Researcher: The surface this minibinder covers is a helix and its neighbouring loops, with a cluster of arginines to one side, on an OmpA-like domain-containing protein from Cytophagales.

The target sequence is: MKSLLVAILIFACLPTNAQGVGEPSYIRSVFFRGGSSYVSSQDSKQLLAFLDSIPSVHNFMITVHSHTDDVGGSEYNEVLSEARSQSVIKILLENKDIKKESIEIKDFGLFNPTYDNSTNYGRRMNRRVDIIFWLTI

The 63-residue starting binder is: DEDDDDEDKEEDARQTLKMLAKAREMGFSSEEAKEIVRLFMMNSDGNLDFPAFIQFAKALKAQ

Backbone model:
């Protein structure tokens, strides 16, 4: 089953494939170096190209989910995660079909797993912002 | 050292905590201090220079 919204009826009427409410349509991640909130010019261009590939992007609610590893303490990571989210939002708003009112910052989402901070790999994966697109219409 | 990014992040954390403390000493509230440091962090392209932050914060205080 690909969606929890119609777990019982998915097998028969296929409404899940046509139904976007409560299920993400697109997910994109942006990764960061350690203490950085900087998004490189190349990563910015790739994100903008991804946005251009989304049909009718103005019909989506967008949630921005920041993660951090456990290096540096909670106060620092609160500031860093907000800076990362705002850096990503700044790029999203370069697309004129996306409005600020359609973007919401969230701490975590069901589709945004937190990795194991005790490993170097897990900490690198946690240095990210996830952008999730939810069809509202 | 297993990961240079961890060392860089720990140094950035130390600088950030100094900036937060300095902003509070200058009379900014805790929430204002976080906002000011966030703005500086975003505008510095990842370069957290404490003397530059002091000038940034002084300019905002004078307004």
């Amino acid at each position: 089953m690909k969606s929890l919204l119609v777990a019982i009826l998915i097998f028969a009427c296929l409404p899940t494939n046509a139904q976007g409410v409560g299920e993400p349509s697109y997910i994109r991640s942006v990764f960061f170096r350690g203490g950085s909130s900087y998004v490189s010019s190349q990563d910015s261009k790739q994100l903008l190209a991804f946005l251009d590939s989304i049909p009718s992007v103005h019909n989506f609610m967008i949630t921005v989910h920041s993660h951090t590893d456990d290096v540096g303490g909670s106060e620092y990571n609160e500031v860093l995660s907000e800076a990362r989210s705002q850096s990503v939002i700044k790029i999203l708003l370069e697309n004129k079909d996306i409005k600020k009112e359609s973007i919401e910052i969230k701490d975590f989402g069901l589709f945004n797993p937190t990795y194991d901070n005790s490993t170097n790999y897990g900490r690198r994966m946690n240095r990210r912002v996830d952008i999730i697109f939810w069809l509202t219409i | 050292d297993e990961d240079d990014d961890d060392e860089d992040k720990e140094e950035d954390a130390r600088q950030t905590l100094k900036m937060l403390a300095k902003a509070r000493e200058m009379g900014f509230s805790s929430e204002e201090a976080k906002e000011i440091v966030r703005l500086f962090m975003m505008n510095s392209d990842g370069n957290l220079d404490f003397p530059a932050f002091i000038q940034f914060a002084k300019a905002l205080k004078a307004q």

How are changes to it compared?

Modeller: Each step is compared with the template, the best design so far. The structures, and whether a substitution strengthens, weakens or maintains binding, are computed rather than measured.

Researcher: Step 1 makes the binder substitutions E2D and T16V in helix 1 and G46D in a loop. What happens?

Modeller: The set is predicted to be neutral, so the template stays. Binder V16 rests against target Y76 as the threonine does, and position 2 gives up a marginal contact with target N120. Binder D46 gains a hydrogen bond to target S36, but binder D6 and M41 lose their respective contacts with target R127 and L80. Gains and losses may cancel.

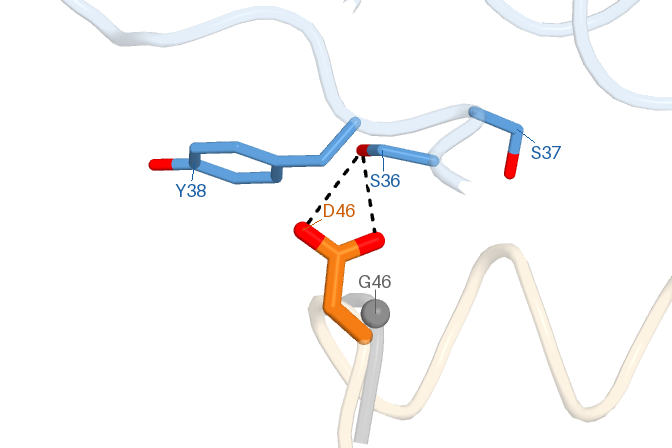
G46D is shown near target S36, S37 and Y38, with the old side chain gray, the new one orange and target residues blue. Each close-up shows one of several predicted models, with close polar atoms joined by dashes; the text follows the consensus of the predictions, so the two can differ.

Researcher: Step 2 puts R38H and M42I into helix 2.

Modeller: This pair is predicted to be strongly deleterious and is dropped. In the template, both binder residues lie against target A83 and Q86, with the arginine also reaching target E82. The variant cannot be placed reliably on the target, so there are no new contacts to explain the loss.

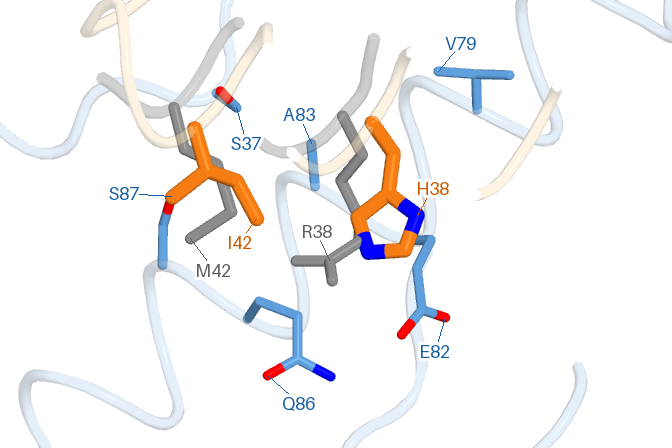
R38H and M42I are shown with target E82, A83 and Q86.

Researcher: What about D3G, D6E and L20A, all in helix 1, in step 3?

Modeller: These too are predicted to be strongly deleterious, and no dependable complex emerges. In the template, binder D3 only grazes target N120, binder D6 forms salt bridges with target R123 and R127, and binder L20 covers target E75 and V79. Alanine offers less nonpolar surface and glycine can loosen a helix, but no single cause is isolated.

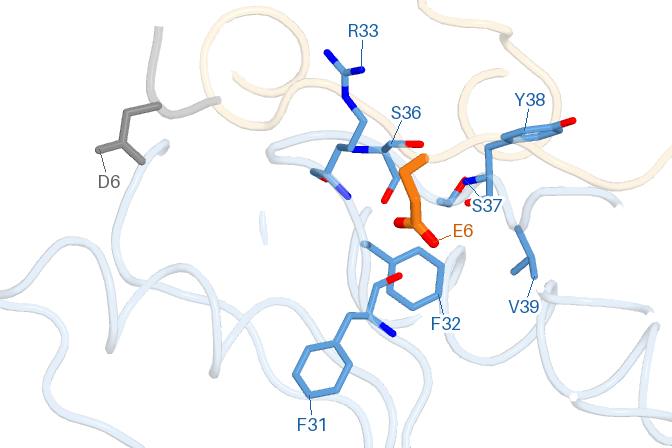
D6E is laid onto the earlier design's pose, with target F31, F32 and R33 among the residues drawn.

Researcher: Step 4 combines K9G, T16V and M42V.

Modeller: The combination is predicted to be deleterious, leaving the template unchanged. Binder K9 reaches among the target's loops, forming a salt bridge with D69 and hydrogen bonds to N77 and the V71 backbone. Glycine has no side chain to make these and suits a helix poorly. That is only a possible reason, since the variant's placement is uncertain and the valines come with it.

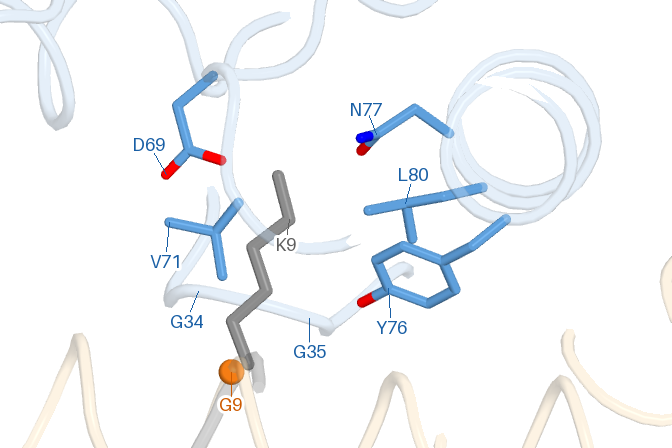
K9G is shown with target D69, V71, Y76 and N77.

Researcher: How do E2D, R38M and M42V fare in step 5?

Modeller: They are predicted to be beneficial, and this becomes the template. Binder D2 forms a salt bridge with target R33, although binder D6 loses its bridge to target R127. Binder M38 keeps the arginine's contacts with target E82, A83 and Q86, while binder V42 narrows its footprint to A83. Uncharged side chains of modest size may suit the surface around that alanine, though the credit belongs to the whole set.

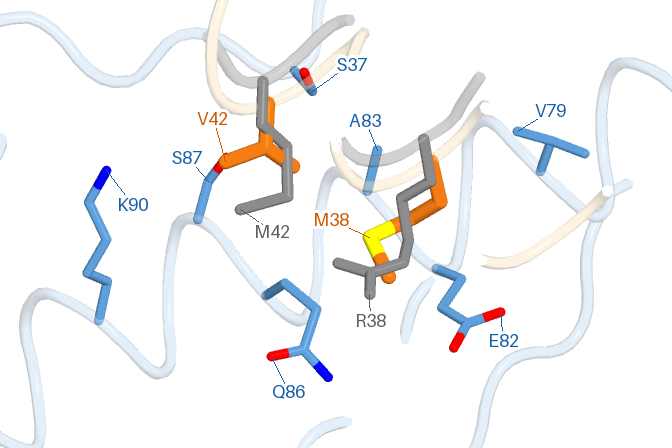
R38M and M42V are shown beside target E82, A83 and Q86.

Researcher: Step 6 brings K9S, D12N and G46D.

Modeller: This set is also predicted to be beneficial and is carried forward. Binder S9 gives up the lysine's bridge to target D69, but it and binder N12 both hydrogen-bond to the backbone of target G35. Where glycine makes no lasting contact, binder D46 bonds to target S36 and S37 and the backbone of target S37 and Y38. Short polar groups seem to fit this loop. G46D also appears in the neutral first step, so its value may depend on context.

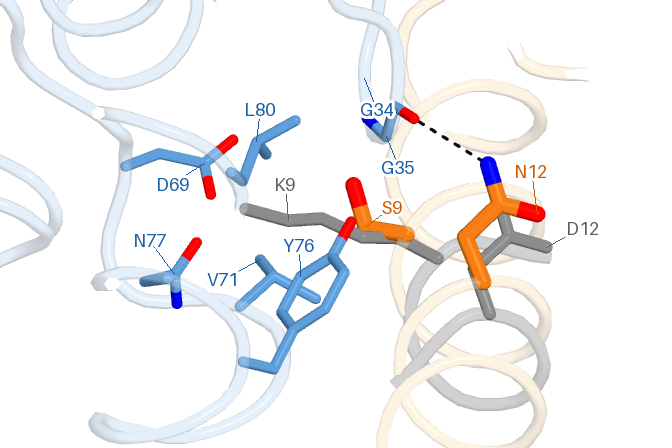
K9S and D12N are shown with target G35, D69, V71 and Y76.

Researcher: And S9T with A13V in step 7?

Modeller: That pair is predicted to be deleterious and is not kept. Binder T9 still meets target V71 but lacks serine's bond to target G35. Binder V13 touches target G72 and Y76 as alanine does, while binder D6 loses its bridge to target R123. Both new side chains branch near the backbone, which may crowd a closely seated helix.

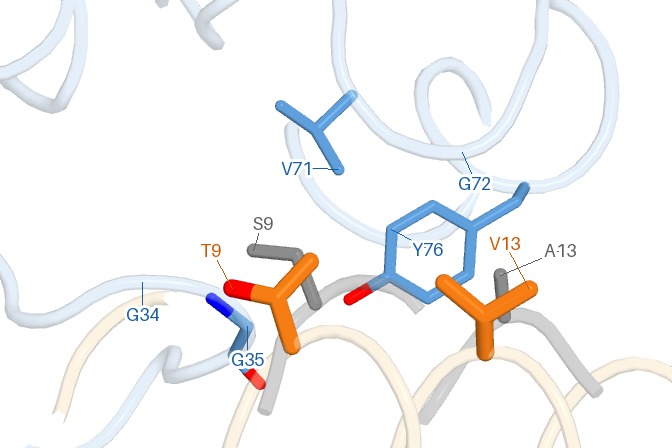
S9T and A13V are shown with target G35, V71, G72 and Y76.

Researcher: Step 8 pairs A13Q with V42Y.

Modeller: The effect is predicted to be strongly deleterious, so the template stands. Binder Q13 stays on target G72 and Y76, but binder Y42 leaves target A83 for Q86, S87 and K90. Binder D5 also loses packing against target R33 and G34, along with its bond to the G34 backbone. The extra bulk at either position may displace the binder.

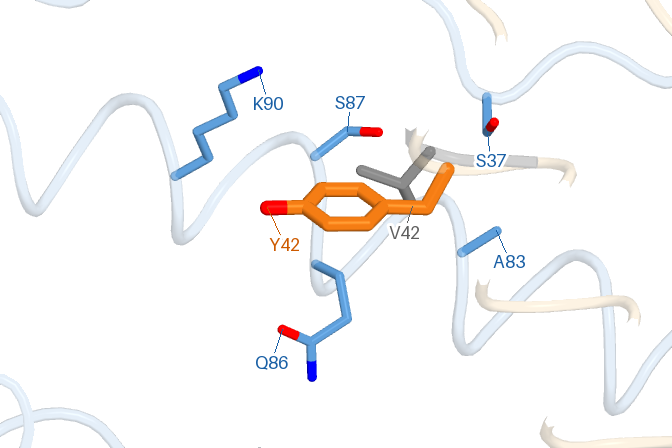
V42Y is shown with target A83, Q86, S87 and K90.

Researcher: What do D8Q and E10D in helix 1 do in step 9?

Modeller: They are predicted to be neutral and are not adopted. Binder position 8 only brushes target G34 with either side chain. The shorter binder D10 gives up most of glutamate's contact with target V71, while binder D2 gains a salt bridge to target R127.

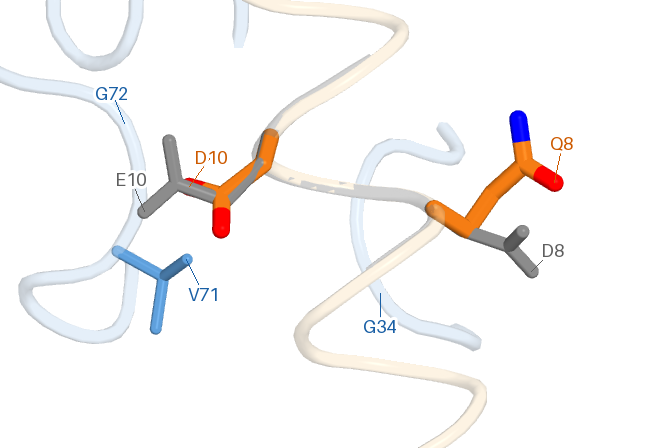
E10D and D8Q are shown with target G34, V71 and G72.

Researcher: Step 10 introduces S9W and M41V.

Modeller: Together they are predicted to be strongly deleterious. Binder W9 lies on target V71 and G72 without serine's backbone bond, and binder D5 loses its hold on target G34. Binder V41 scarcely reaches the target, whereas methionine covers target V79 and A83. One side chain is plausibly too large and the other too short, and a regained bridge from binder D6 to target R127 does not compensate.

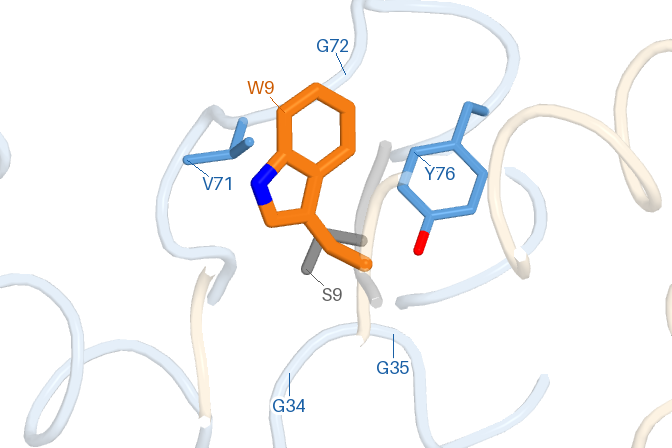
S9W is shown with target G35, V71 and G72.

Researcher: Step 11 has D8Q again, now with E10A.

Modeller: This version is predicted to be beneficial and becomes the template. The contacts do not explain why: binder Q8 still skims target G34, and binder A10 makes less contact with target V71 than glutamate does. The variant differs from that of step 9 only at position 10, so alanine is favored over aspartate there, perhaps because it stabilizes the helix and removes charge from a very acidic stretch.

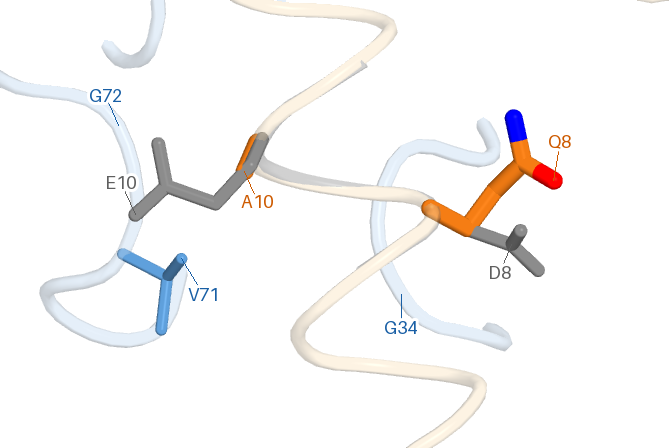
E10A and D8Q are shown with target G34, V71 and G72.

Researcher: What follows from A13M, K34M and M38Y in step 12?

Modeller: They are predicted to be strongly deleterious, with no trustworthy bound arrangement. Methionine cannot reproduce the salt bridge from binder K34 to target E78. The other substitutions add bulk where binder A13 meets target G72 and Y76 and where binder M38 lies over target A83. Any of these could contribute.

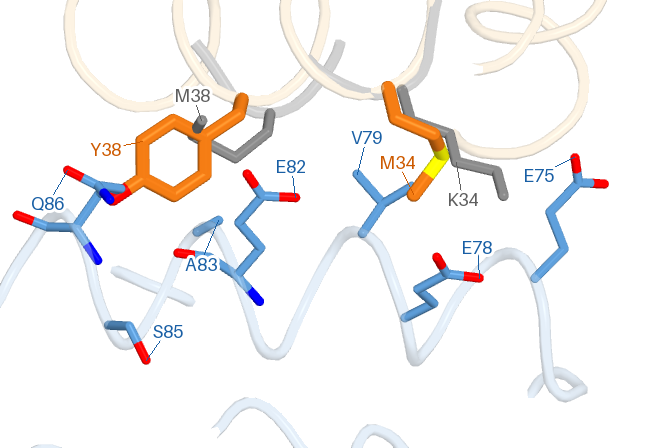
M38Y and K34M are laid onto the earlier design's pose beside target E78, V79, E82 and Q86.

Researcher: Step 13 makes T16V, E31S and I36T.

Modeller: The result is predicted to be neutral, and the template is retained. Binder V16, similar in shape to threonine, keeps the contacts with target Y76 and V79. Binder S31 removes a negative charge near target E78, and binder position 36 stays off the interface. Relieving that repulsion brings no net gain in this set, where binder M41 also slips off target V79.

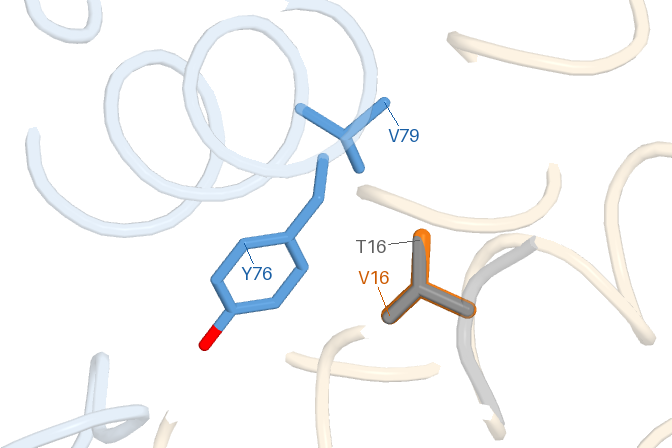
T16V is shown against target Y76 and V79.

Researcher: How about L20I, M38W and V42A in step 14?

Modeller: These are predicted to be deleterious and are left behind. Binder W38 adds target V79 to methionine's contacts, and binder A42 keeps target A83 while gaining Q86 and, through its own backbone, K90. However, binder I20 and M41 both lose target V79, and binder D46 loses part of its grip on target S37. The new contacts seem to come at the expense of more useful ones.

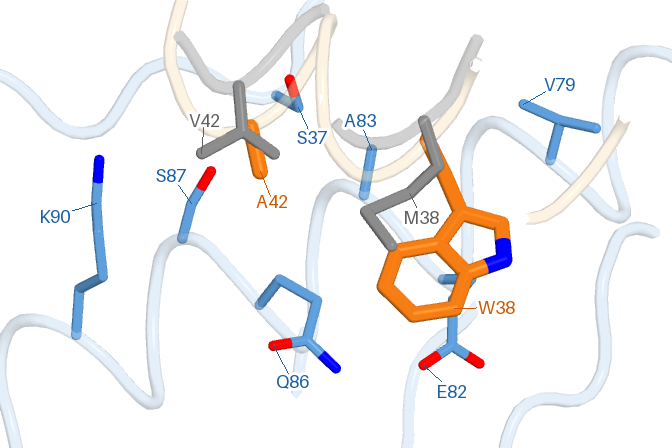
M38W and V42A are shown with target V79, A83, Q86 and K90.

Researcher: Step 15 takes T16V with S30D.

Modeller: This pairing is predicted to be neutral, so neither is kept. Binder position 30 has no stable target contact before or after. Binder V16 again sits on target Y76 and V79, and binder M41 again loses V79. The threonine hydroxyl therefore looks dispensable, with shape probably mattering more.

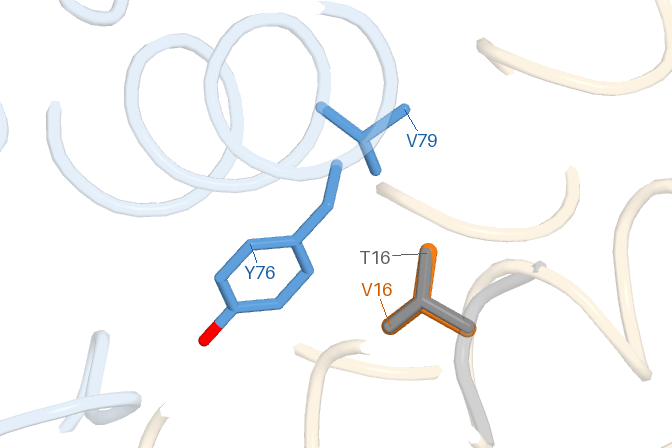
T16V is shown with target Y76 and V79.

Researcher: In step 16 the substitutions are L20Q, R24K and M38R.

Modeller: The trio is predicted to be strongly deleterious, and its position on the target is unresolved. Glutamine puts a polar group where binder L20 covers target E75 and V79, and lysine may alter the bridge from binder R24 to E75. Arginine at binder position 38 docks in the starting design, so it seems unlikely to be the whole explanation.

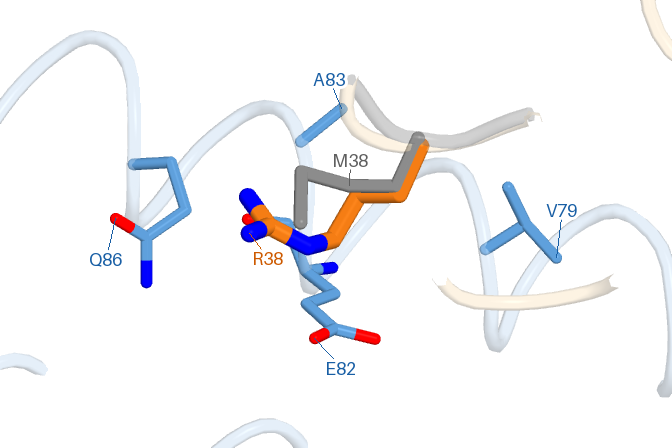
M38R is laid onto the earlier design's pose with target V79, E82, A83 and Q86.

Researcher: What of N12I and M41L in step 17?

Modeller: They are predicted to be strongly deleterious as well. Binder I12 touches target G35 and Y76 but cannot make asparagine's bond to the G35 backbone, and binder S9 loses its bond there too. Binder L41 keeps target A83 and bonds through its backbone to target S37, but leaves target V79. Both the lost polar anchoring and the altered packing may matter.

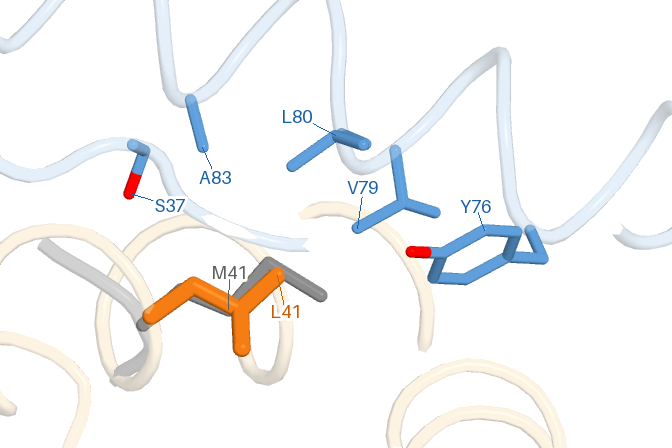
M41L is shown with target S37, V79 and A83.

Researcher: Step 18 combines D2N, Q8M and D45G.

Modeller: This is predicted to be deleterious, and the template holds. Binder D2 has a salt bridge to target R124 and a hydrogen bond to target N120, whereas the uncharged N2 only grazes them. Binder M8 remains peripheral, binder G45 gives up most of aspartate's contact with target Y38, and binder D46 loses its bonds to target S37. Both ends of the interface appear to loosen.

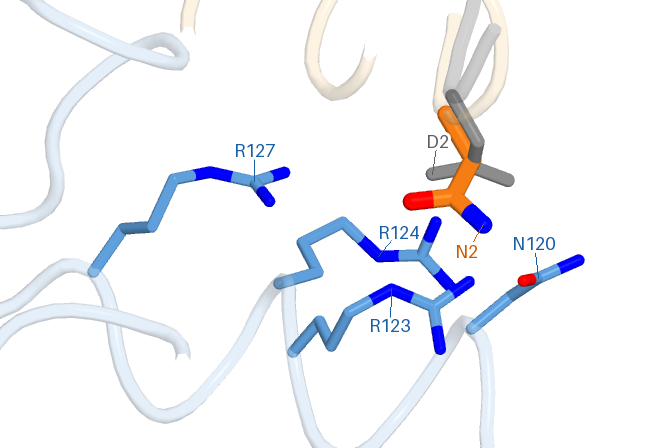
D2N is shown with target N120, R123, R124 and R127.

Researcher: Which design is best overall?

Modeller: The template from step 11, carrying E2D, D8Q, K9S, E10A, D12N, R38M, M42V and G46D. Relative to the start, these are together predicted to be strongly beneficial, and the interface is modelled with confidence.

Its sequence is: DDDDDDEQSAENARQTLKMLAKAREMGFSSEEAKEIVMLFMVNSDDNLDFPAFIQFAKALKAQ

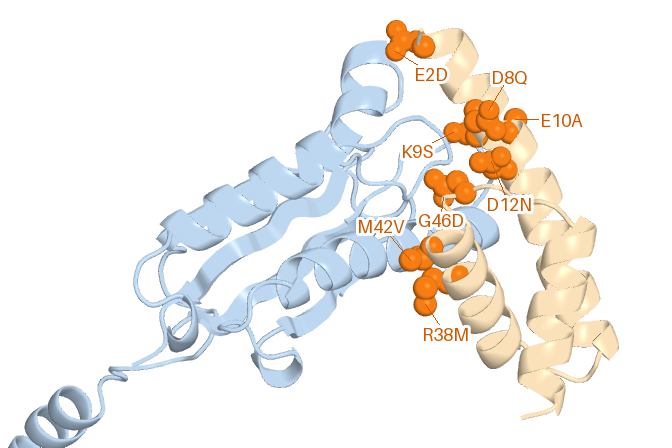
The final complex is shown with the target pale blue, the binder pale orange and side chains that differ from the start as orange spheres.

Researcher: What does this target want from a binder?

Modeller: The predictions favor acidic binder residues at 2, 5 and 6, facing target R33, R123, R124 and R127. They favor short hydrogen-bonding side chains along the target's G35 to Y38 loop, supplied by binder S9, N12 and D46, with binder D45 resting on target Y38.

Along the target helix, they favor moderate nonpolar side chains, binder L20, V37, M38, M41 and V42, over target V79 and A83, flanked by binder R24 and K34 pairing with target E75 and E78. Alanine suits binder positions 10 and 13, and position 16 accepts threonine or valine.

They disfavor designs that enlarge binder S9 or A13, put aromatic rings at binder positions 38 or 42, or replace binder L20 or M41. Those substitutions all come in combinations, so each warning is an inference.